Mutating a nanobody against a Spo0A homolog

The target is the stage 0 sporulation protein A homolog from unclassified Lachnospiraceae, possibly a single domain of it.

Target sequence: MSRTGKKVMVVDDMPTILEEAKTAIGDRYDFEGAESGGEAIEKARSMRPDIIFIDMHMPDMNGITCMQAIHRIPHMENVPILITMNDVSVITKARAYDHGAIDFLQKPFIMENMFRKIDMHLKLAEVGYLYR

Starting nanobody, numbered sequentially along the chain like the target: QVQLQESGGGLVQAGGSLRLSCAASGRTFDLDIMGWFRQAPGKEREFVAAVFVITGRTYNADSVKGRFTISRDNAKNTVSLQMNSLKPEDTAVYYCAADNIEYFRGERFQYWGQGTQVTVSS

Co-folded model of the target and the binder:
């Protein structure tokens, strides 16, 4: 049980990245990892995370496709999803925004930056902010 | 497959204008983005401008913002780049490119034209 009661899901096909995120999050949030887009979609149906970070490049699907699938799940239409990637070019961000992304986090993770993103987007969701 | 054919390149004086065109043919229905990249001799290829097929939104690289305008003719699967206030630094081979979001490899788009030379003299 986390101190906030908020659930963070991280989706990345590299287990070491999931282990590092889990360790750094500690008891601040409830952590759930997924190693593929398909696993992430299944977990989003059952556990309803409050915020999701999705790697852009996974073997089974890209992060934008995964994000769109999750947003089609009932009750998950407005969950904040951030795309994570190693190199964030301007056109890559613009294209992701055109497909519904709201924010990004550059890899490798600096965990203080991840926490800042989590705090900001959870607060926006609490006040009913609509990203559009 | 998708084929892209550029036209409209050439020699122009600094301060002048050119209009590039790109015609897309083949199985184009899955494309989500079309745009232009350029490569000067000895430099890496760089993004110039793009139009998102579904929304019609456009985006320009900062280096050409306010000077270049991308547009798309919905009926003909063509994309044009109007280049105004040209500078010698704009000299490059300009490539039309298109991509499908399911292919997505960042700036490595799936389909590329052969390129058209733009030369801006001082």
């Amino acid at each position: 049980m986390s101190r906030t009661g908020k659930k963070v899901m991280v989706v990345d096909d590299m287990p070491t990245i999931l282990e590092e995120a889990k360790t750094a999050i500690g008891d601040r949030y409830d952590f759930e990892g997924a190693e593929s887009g398909g696993e992430a979609i299944e977990k989003a149906r059952s556990m309803r995370p409050d915020i999701i970070f999705i790697d852009m490049h996974m073997p089974d699907m890209n992060g934008i496709t995964c994000m769109q699938a999750i947003h089609r799940i009932p009750h998950m239409e407005n969950v904040p999803i951030l795309i994570t990637m190693n190199d964030v070019s301007v056109i890559t961000k613009a294209r992701a925004y055109d497909h519904g992304a709201i924010d990004f986090l550059q890899k490798p993770f600096i965990m203080e930056n991840m926490f800042r993103k989590i705090d900001m987007h959870l607060k926006l969701a609490e006040v009913g902010y609509l990203y559009r | 497959q998708v084929q892209l054919q550029e036209s409209g390149g050439g020699l122009v004086q600094a301060g002048g204008s050119l209009r590039l065109s790109c015609a897309a043919s083949g199985r184009t229905f899955d494309l989500d983005i079309m745009g232009w990249f350029r490569q000067a001799p000895g430099k890496e290829r760089e993004f110039v401008a793009a139009v998102f097929v579904i929304t019609g939104r456009t985006y320009n690289a900062d280096s050409v913002k306010g000077r270049f305008t991308i547009s798309r003719d919905n009926a003909k699967n063509t994309v044009s780049l109007q280049m105004n206030s040209l500078k010698p630094e704009d000299t490059a081979v300009y490539y039309c490119a298109a991509d499908n979001i399911e292919y997505f490899r960042g700036e490595r788009f799936q389909y590329w034209g052969q390129g058209t030379q733009v030369t801006v003299s001082s």

All structures and binding effects here are model predictions, and experiments could tell a different story.

1. What does E107N do to the starting design, our first reference? The binder's E107, in CDR3, rests against I91 on a target helix. Prediction: the mutation is expected to hurt. N107 only grazes target T92, while the binder's F104 trades its contact with target H57 for one with I64. Asparagine is a carbon shorter than glutamate and probably cannot reach far enough to cover I91.

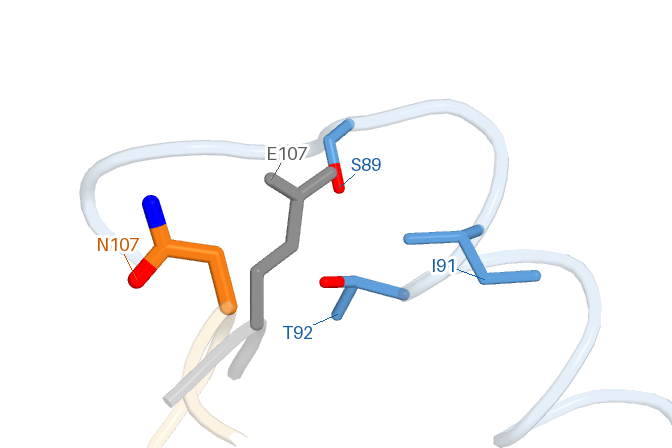
E107N beside target S89, I91 and T92, with the old side chain in gray, the new one in orange and target residues in blue. In every panel, a dashed line is a polar contact in that particular model; the description keeps to bonds found in a majority of the models.

2. How does F104W fare? The binder's F104, also in CDR3, sits against target M56, H57, T92 and R95, where a loop meets the helix. Prediction: this one is harmless, and the reference stays. Tryptophan keeps three of those partners and exchanges H57 for A96, and the binder's E107 gains a hydrogen bond to target S89. The site seems to accept either aromatic ring.

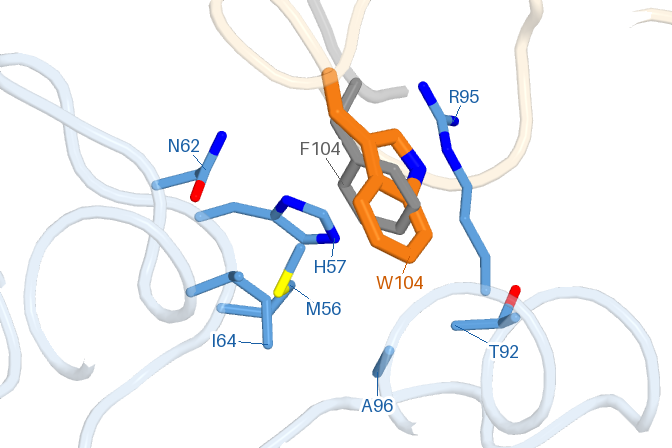
F104W among target M56, H57, T92, R95 and A96.

3. What happens with I101H? In CDR3, the binder's I101 touches target R95 and H99, and its backbone hydrogen-bonds to target N62. Prediction: the change is very harmful. The model can no longer place the nanobody with confidence, so there are no new contacts to read. A flat, polar ring may be a poor substitute for a flexible hydrocarbon chain here.

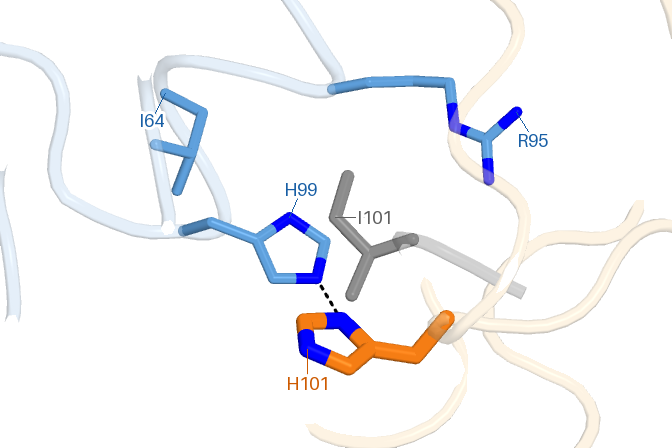
I101H with target I64, R95 and H99.

4. What about I101P at the same spot? Again the mutation replaces the isoleucine that lies against target R95 and H99 and bonds to N62 through its backbone. Prediction: proline is expected to hurt, though less than histidine. The docking is uncertain here too. Proline is nonpolar but short, and it restricts the backbone and removes its NH group, which could disturb the bond to N62.

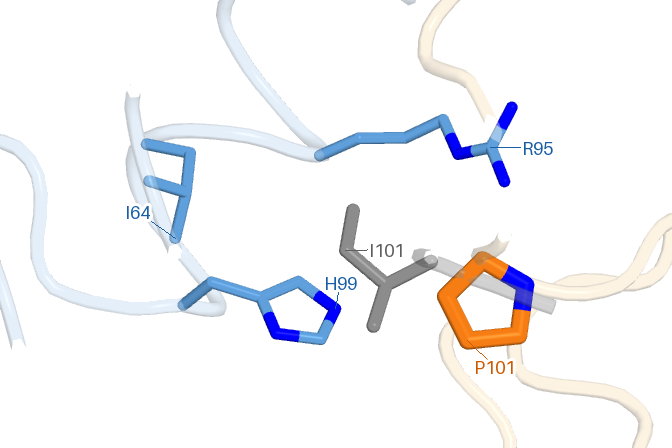
I101P shown against target I64, R95 and H99.

5. What comes of R57H+F104N? The binder's R57, in CDR2, forms a salt bridge with target D98, and its F104 contacts target M56, H57, T92 and R95. Prediction: the pair is strongly harmful. No reliable binding arrangement emerges. Giving up a positive charge and a large nonpolar ring could each be costly, and this trial cannot separate the two.

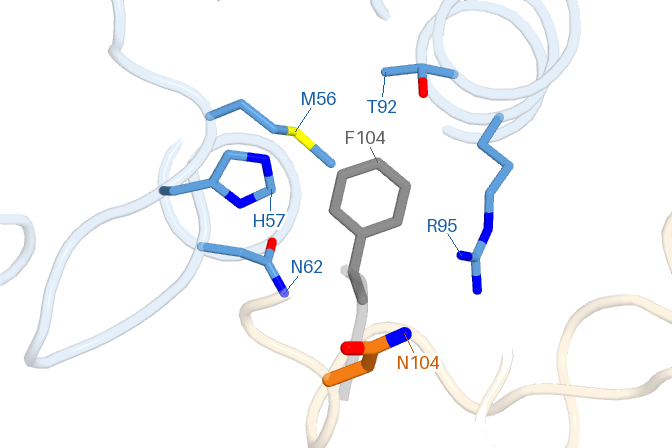
F104N with target M56, H57, N62, T92 and R95.

6. What is the effect of T55G? The binder's T55, in CDR2, leans on target D98 and hydrogen-bonds to it. Prediction: the swap is harmless but brings no gain, so it is not kept. Glycine has no lasting contact with the target. Elsewhere, the binder's A50 picks up target I91 and its Y59 lets go of target V90. Threonine's hydrogen bond apparently contributes little.

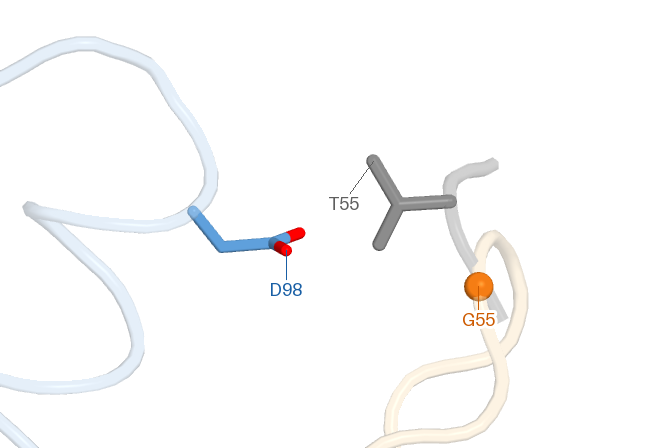
T55G next to target D98.

7. How does the design respond to D99I? The binder's D99, in CDR3, lies against target R95 and makes a salt bridge with it. Prediction: this is expected to hurt badly. The model finds no convincing placement for the variant. Isoleucine offers nothing to the arginine's positive charge, which suggests that the charge pairing matters more than simple contact.

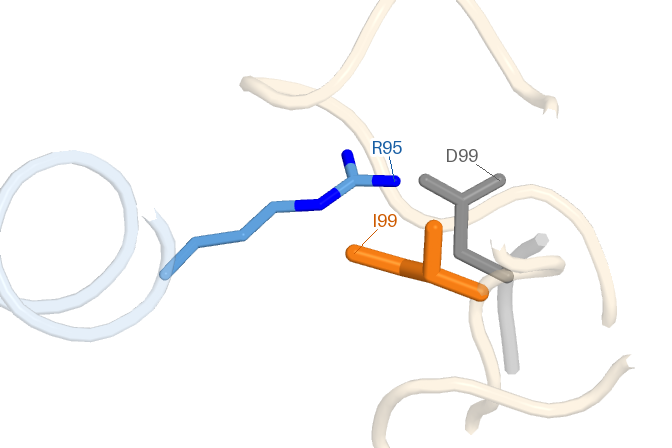
D99I beside target R95.

8. Where does N100L+E102P lead? Both sit in CDR3, where the backbone of N100 hydrogen-bonds to target R95 and E102 just brushes target N62. Prediction: together they are very harmful. The complex loses any well-defined arrangement. Leucine removes a polar side chain and proline constrains the backbone, so either might reshape the loop that meets R95.

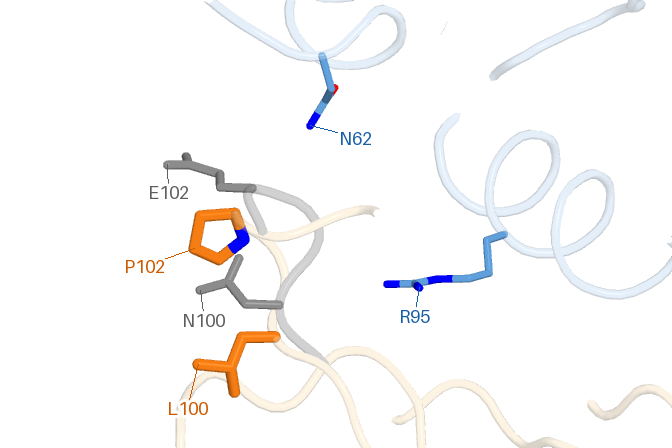
N100L+E102P with target N62 and R95.

9. What does I33N do? The binder's I33, in CDR1, nestles against I91 and R95, one turn apart on the target helix. Prediction: a large harmful effect. With the nanobody's position now uncertain, the reason has to be inferred from the old contacts. A polar amide is probably ill suited to I91 and the hydrocarbon stretch of R95.

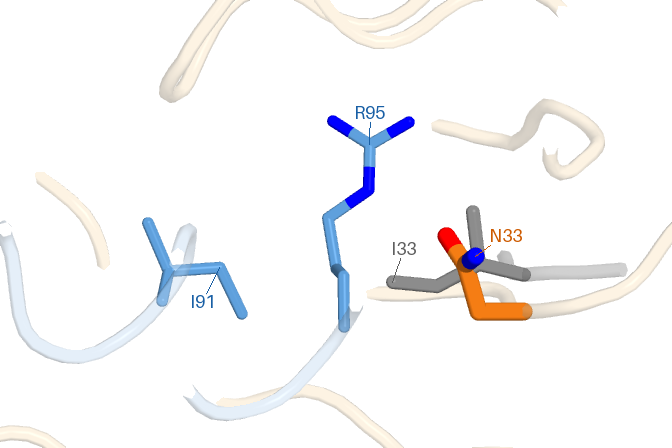
I33N facing target I91 and R95.

10. How does D32W play out? The binder's D32, in CDR1, makes a salt bridge with target R95, and it both touches and hydrogen-bonds to target H99. Prediction: the mutation is expected to hurt severely. The model cannot settle on a complex. Tryptophan removes the negative charge and adds a bulky ring, likely undoing both polar interactions.

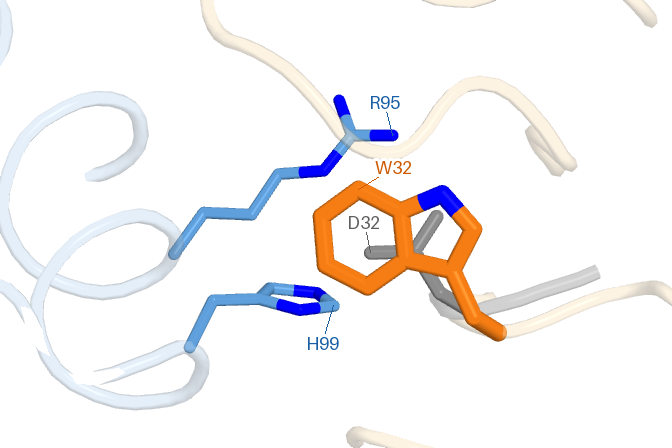
D32W, laid onto the earlier design's pose, with target R95 and H99.

11. What follows from T55H? This returns to the CDR2 threonine that touches and hydrogen-bonds to target D98. Prediction: histidine is helpful, and this design becomes the reference. H55 makes the same kinds of contact with D98, so the contacts alone do not explain the gain. Since glycine matched threonine, perhaps the larger ring meets the aspartate in a way that neither small residue can.

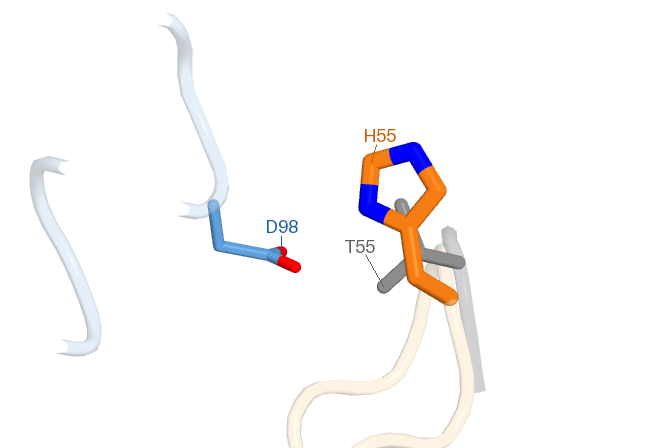
T55H alongside target D98.

12. What happens when D32T+E102H is added? The binder's D32 pairs with target R95 and hydrogen-bonds to target H99, while its E102 skims target N62. Prediction: the combination is highly harmful. No dependable docking is found. Losing the salt bridge to R95 would fit the D32W result, but E102H removes a negative charge too and may share the blame.

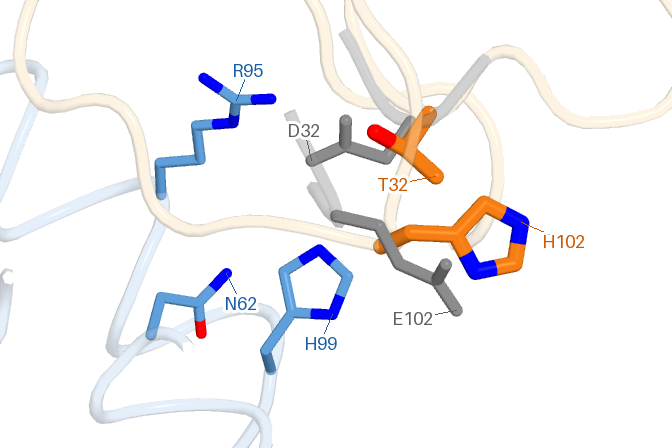
D32T+E102H, laid onto the earlier design's pose, with target N62, R95 and H99.

13. What does E102A do? The binder's E102 makes only glancing contact with N62, in a target loop. Prediction: alanine is harmless, and the reference is unchanged. A102 brushes N62 just as lightly. The glutamate side chain seems dispensable, although that does not establish that the proline or histidine tried earlier would be tolerated.

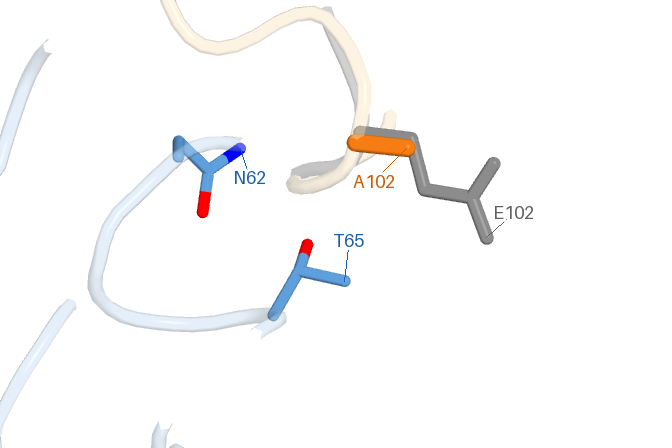
E102A near target N62 and T65.

14. How does I33L+D99P turn out? The binder's I33 contacts target I91 and R95, and its D99 is salt-bridged to that same arginine. Prediction: the two are expected to hurt a great deal. The model is again unsure where the nanobody sits. Proline removes the same charge that D99I did, which could be enough, so the effect of the milder I33L remains unknown.

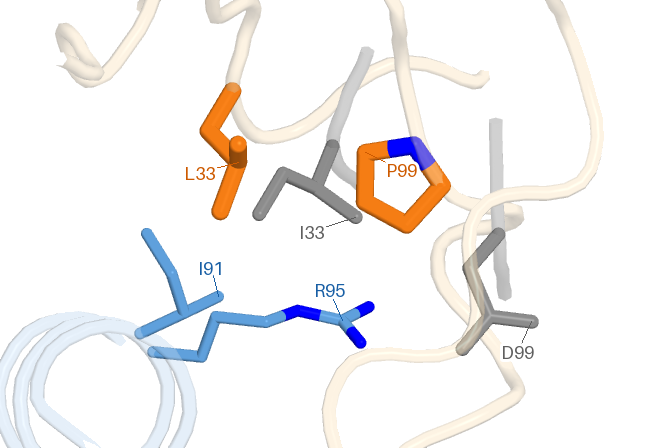
I33L+D99P with target I91 and R95.

15. What is the result of Y59M+F104W? In the reference, the binder's Y59, in CDR2, covers target V90, I91 and A94, while its F104 meets target M56, H57, T92 and R95. Prediction: the pair is helpful, and both mutations join T55H in the new reference. M59 keeps V90 and I91, and W104 touches M56, I64, T92, R95 and A96. The binder's R57 loses its salt bridge to target D98, but I54 now rests on that aspartate, and both I54 and H55 gain backbone hydrogen bonds with it. Flexible methionine may let CDR2 settle differently. F104W alone made no difference earlier, but Y59M is never tried alone, so the gain belongs to the pair.

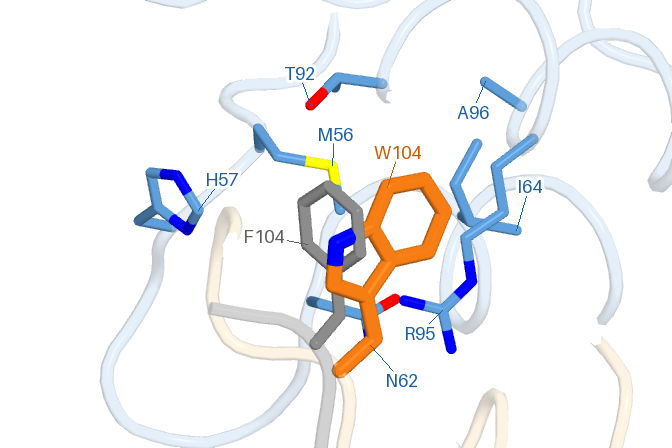
F104W among target M56, H57, I64, T92, R95 and A96.

16. What about I33G? The binder's I33 still lies against target I91 and R95. Prediction: glycine is very harmful. The variant has no trustworthy placement on the target. Removing the side chain probably leaves a gap against the helix, and together with I33N this points to a need for nonpolar bulk.

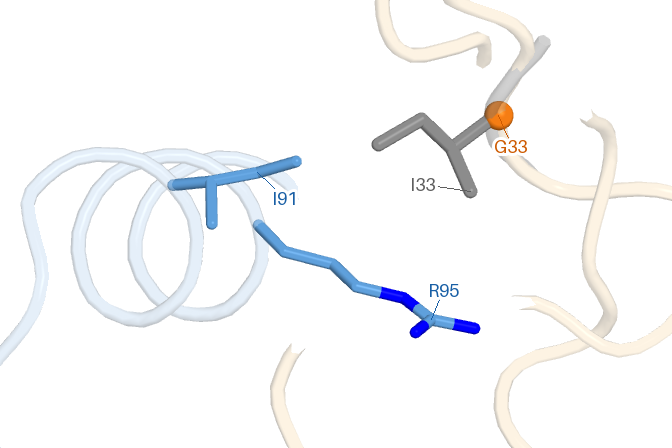
I33G opposite target I91 and R95.

17. How does I101L fare? The binder's I101 now touches target I64 and H99, with its backbone still bonded to target N62. Prediction: leucine is expected to help, and it enters the reference. L101 preserves those interactions and also presses against N62, while the binder's I33 slips off target I91. Leucine branches farther from the backbone than isoleucine, which may improve the fit, and it avoids both histidine's polarity and proline's rigidity.

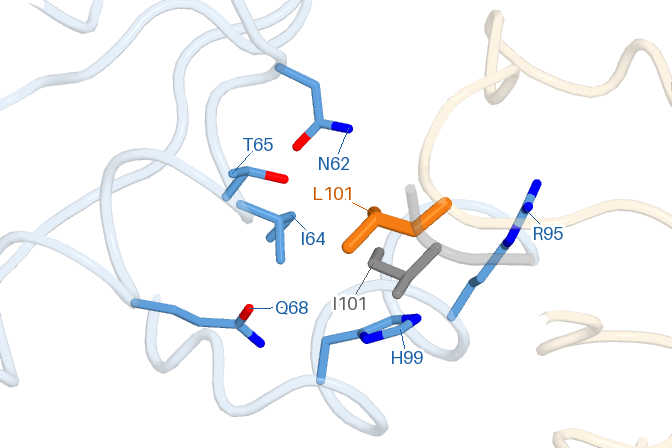
I101L surrounded by target N62, I64, T65, Q68, R95 and H99.

18. What does W104P+E107D do? The binder's W104 contacts target M56, T92, R95 and A96 and has a backbone hydrogen bond with target H57. Its E107 hydrogen-bonds to target S89, close to the like charge of target D87. Prediction: this pair is strongly harmful and is not kept. P104 touches only target N62, which the binder's L101 no longer presses against, while D107 retains the bond to S89. Losing the ring's contacts is the likeliest cause, though the shorter acid may contribute.

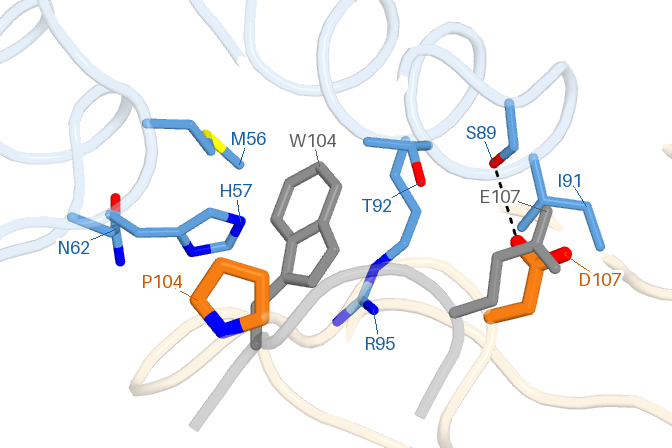
W104P+E107D with target M56, H57, N62, S89, I91, T92 and R95.

The best design overall carries T55H+Y59M+I101L+F104W. It is predicted to be far better than the starting nanobody, with moderate confidence in the modelled interface.

Final sequence: QVQLQESGGGLVQAGGSLRLSCAASGRTFDLDIMGWFRQAPGKEREFVAAVFVIHGRTMNADSVKGRFTISRDNAKNTVSLQMNSLKPEDTAVYYCAADNLEYWRGERFQYWGQGTQVTVSS

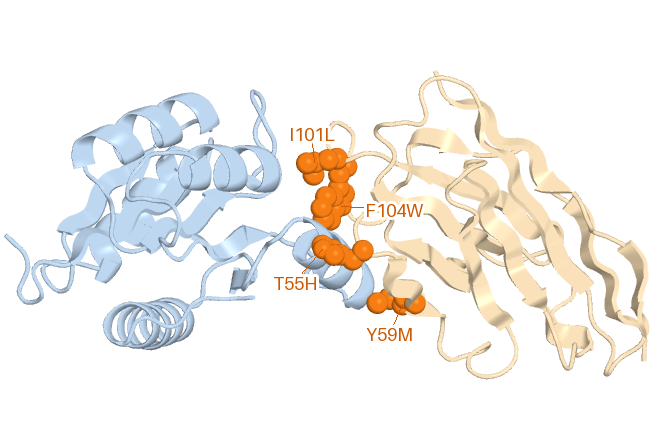
The whole final complex, with the target in pale blue, the binder in pale orange and the side chains that differ from the start as orange spheres.

So what does this target want from a binder? The predictions favor an interface built around target R95. Binder positions 32 and 99 supply aspartates that pair with its charge, I33 lies along it, and the backbone of N100 hydrogen-bonds to it. Every variant that replaces D32, I33 or D99 is predicted to be much worse, so keep both acids and avoid a polar or missing side chain at 33.

Around that center, the predictions favor nonpolar side chains of the right shape. Leucine does best at binder position 101, against target N62, I64 and H99. Position 104 appears to need an aromatic ring, phenylalanine or tryptophan, between target M56 and the helix, though the smaller replacements appear only in pairs. The binder's F47, F52 and M59 cover the nonpolar patch of target V90, I91 and A94, with methionine supported only alongside W104.

At target D98, the predictions favor histidine at binder position 55, and the final design manages without the salt bridge from R57. Position 102 accepts alanine, whereas 107 does better with glutamate than with asparagine. Be wary of proline in CDR3, since every variant that introduces one is predicted to lose ground.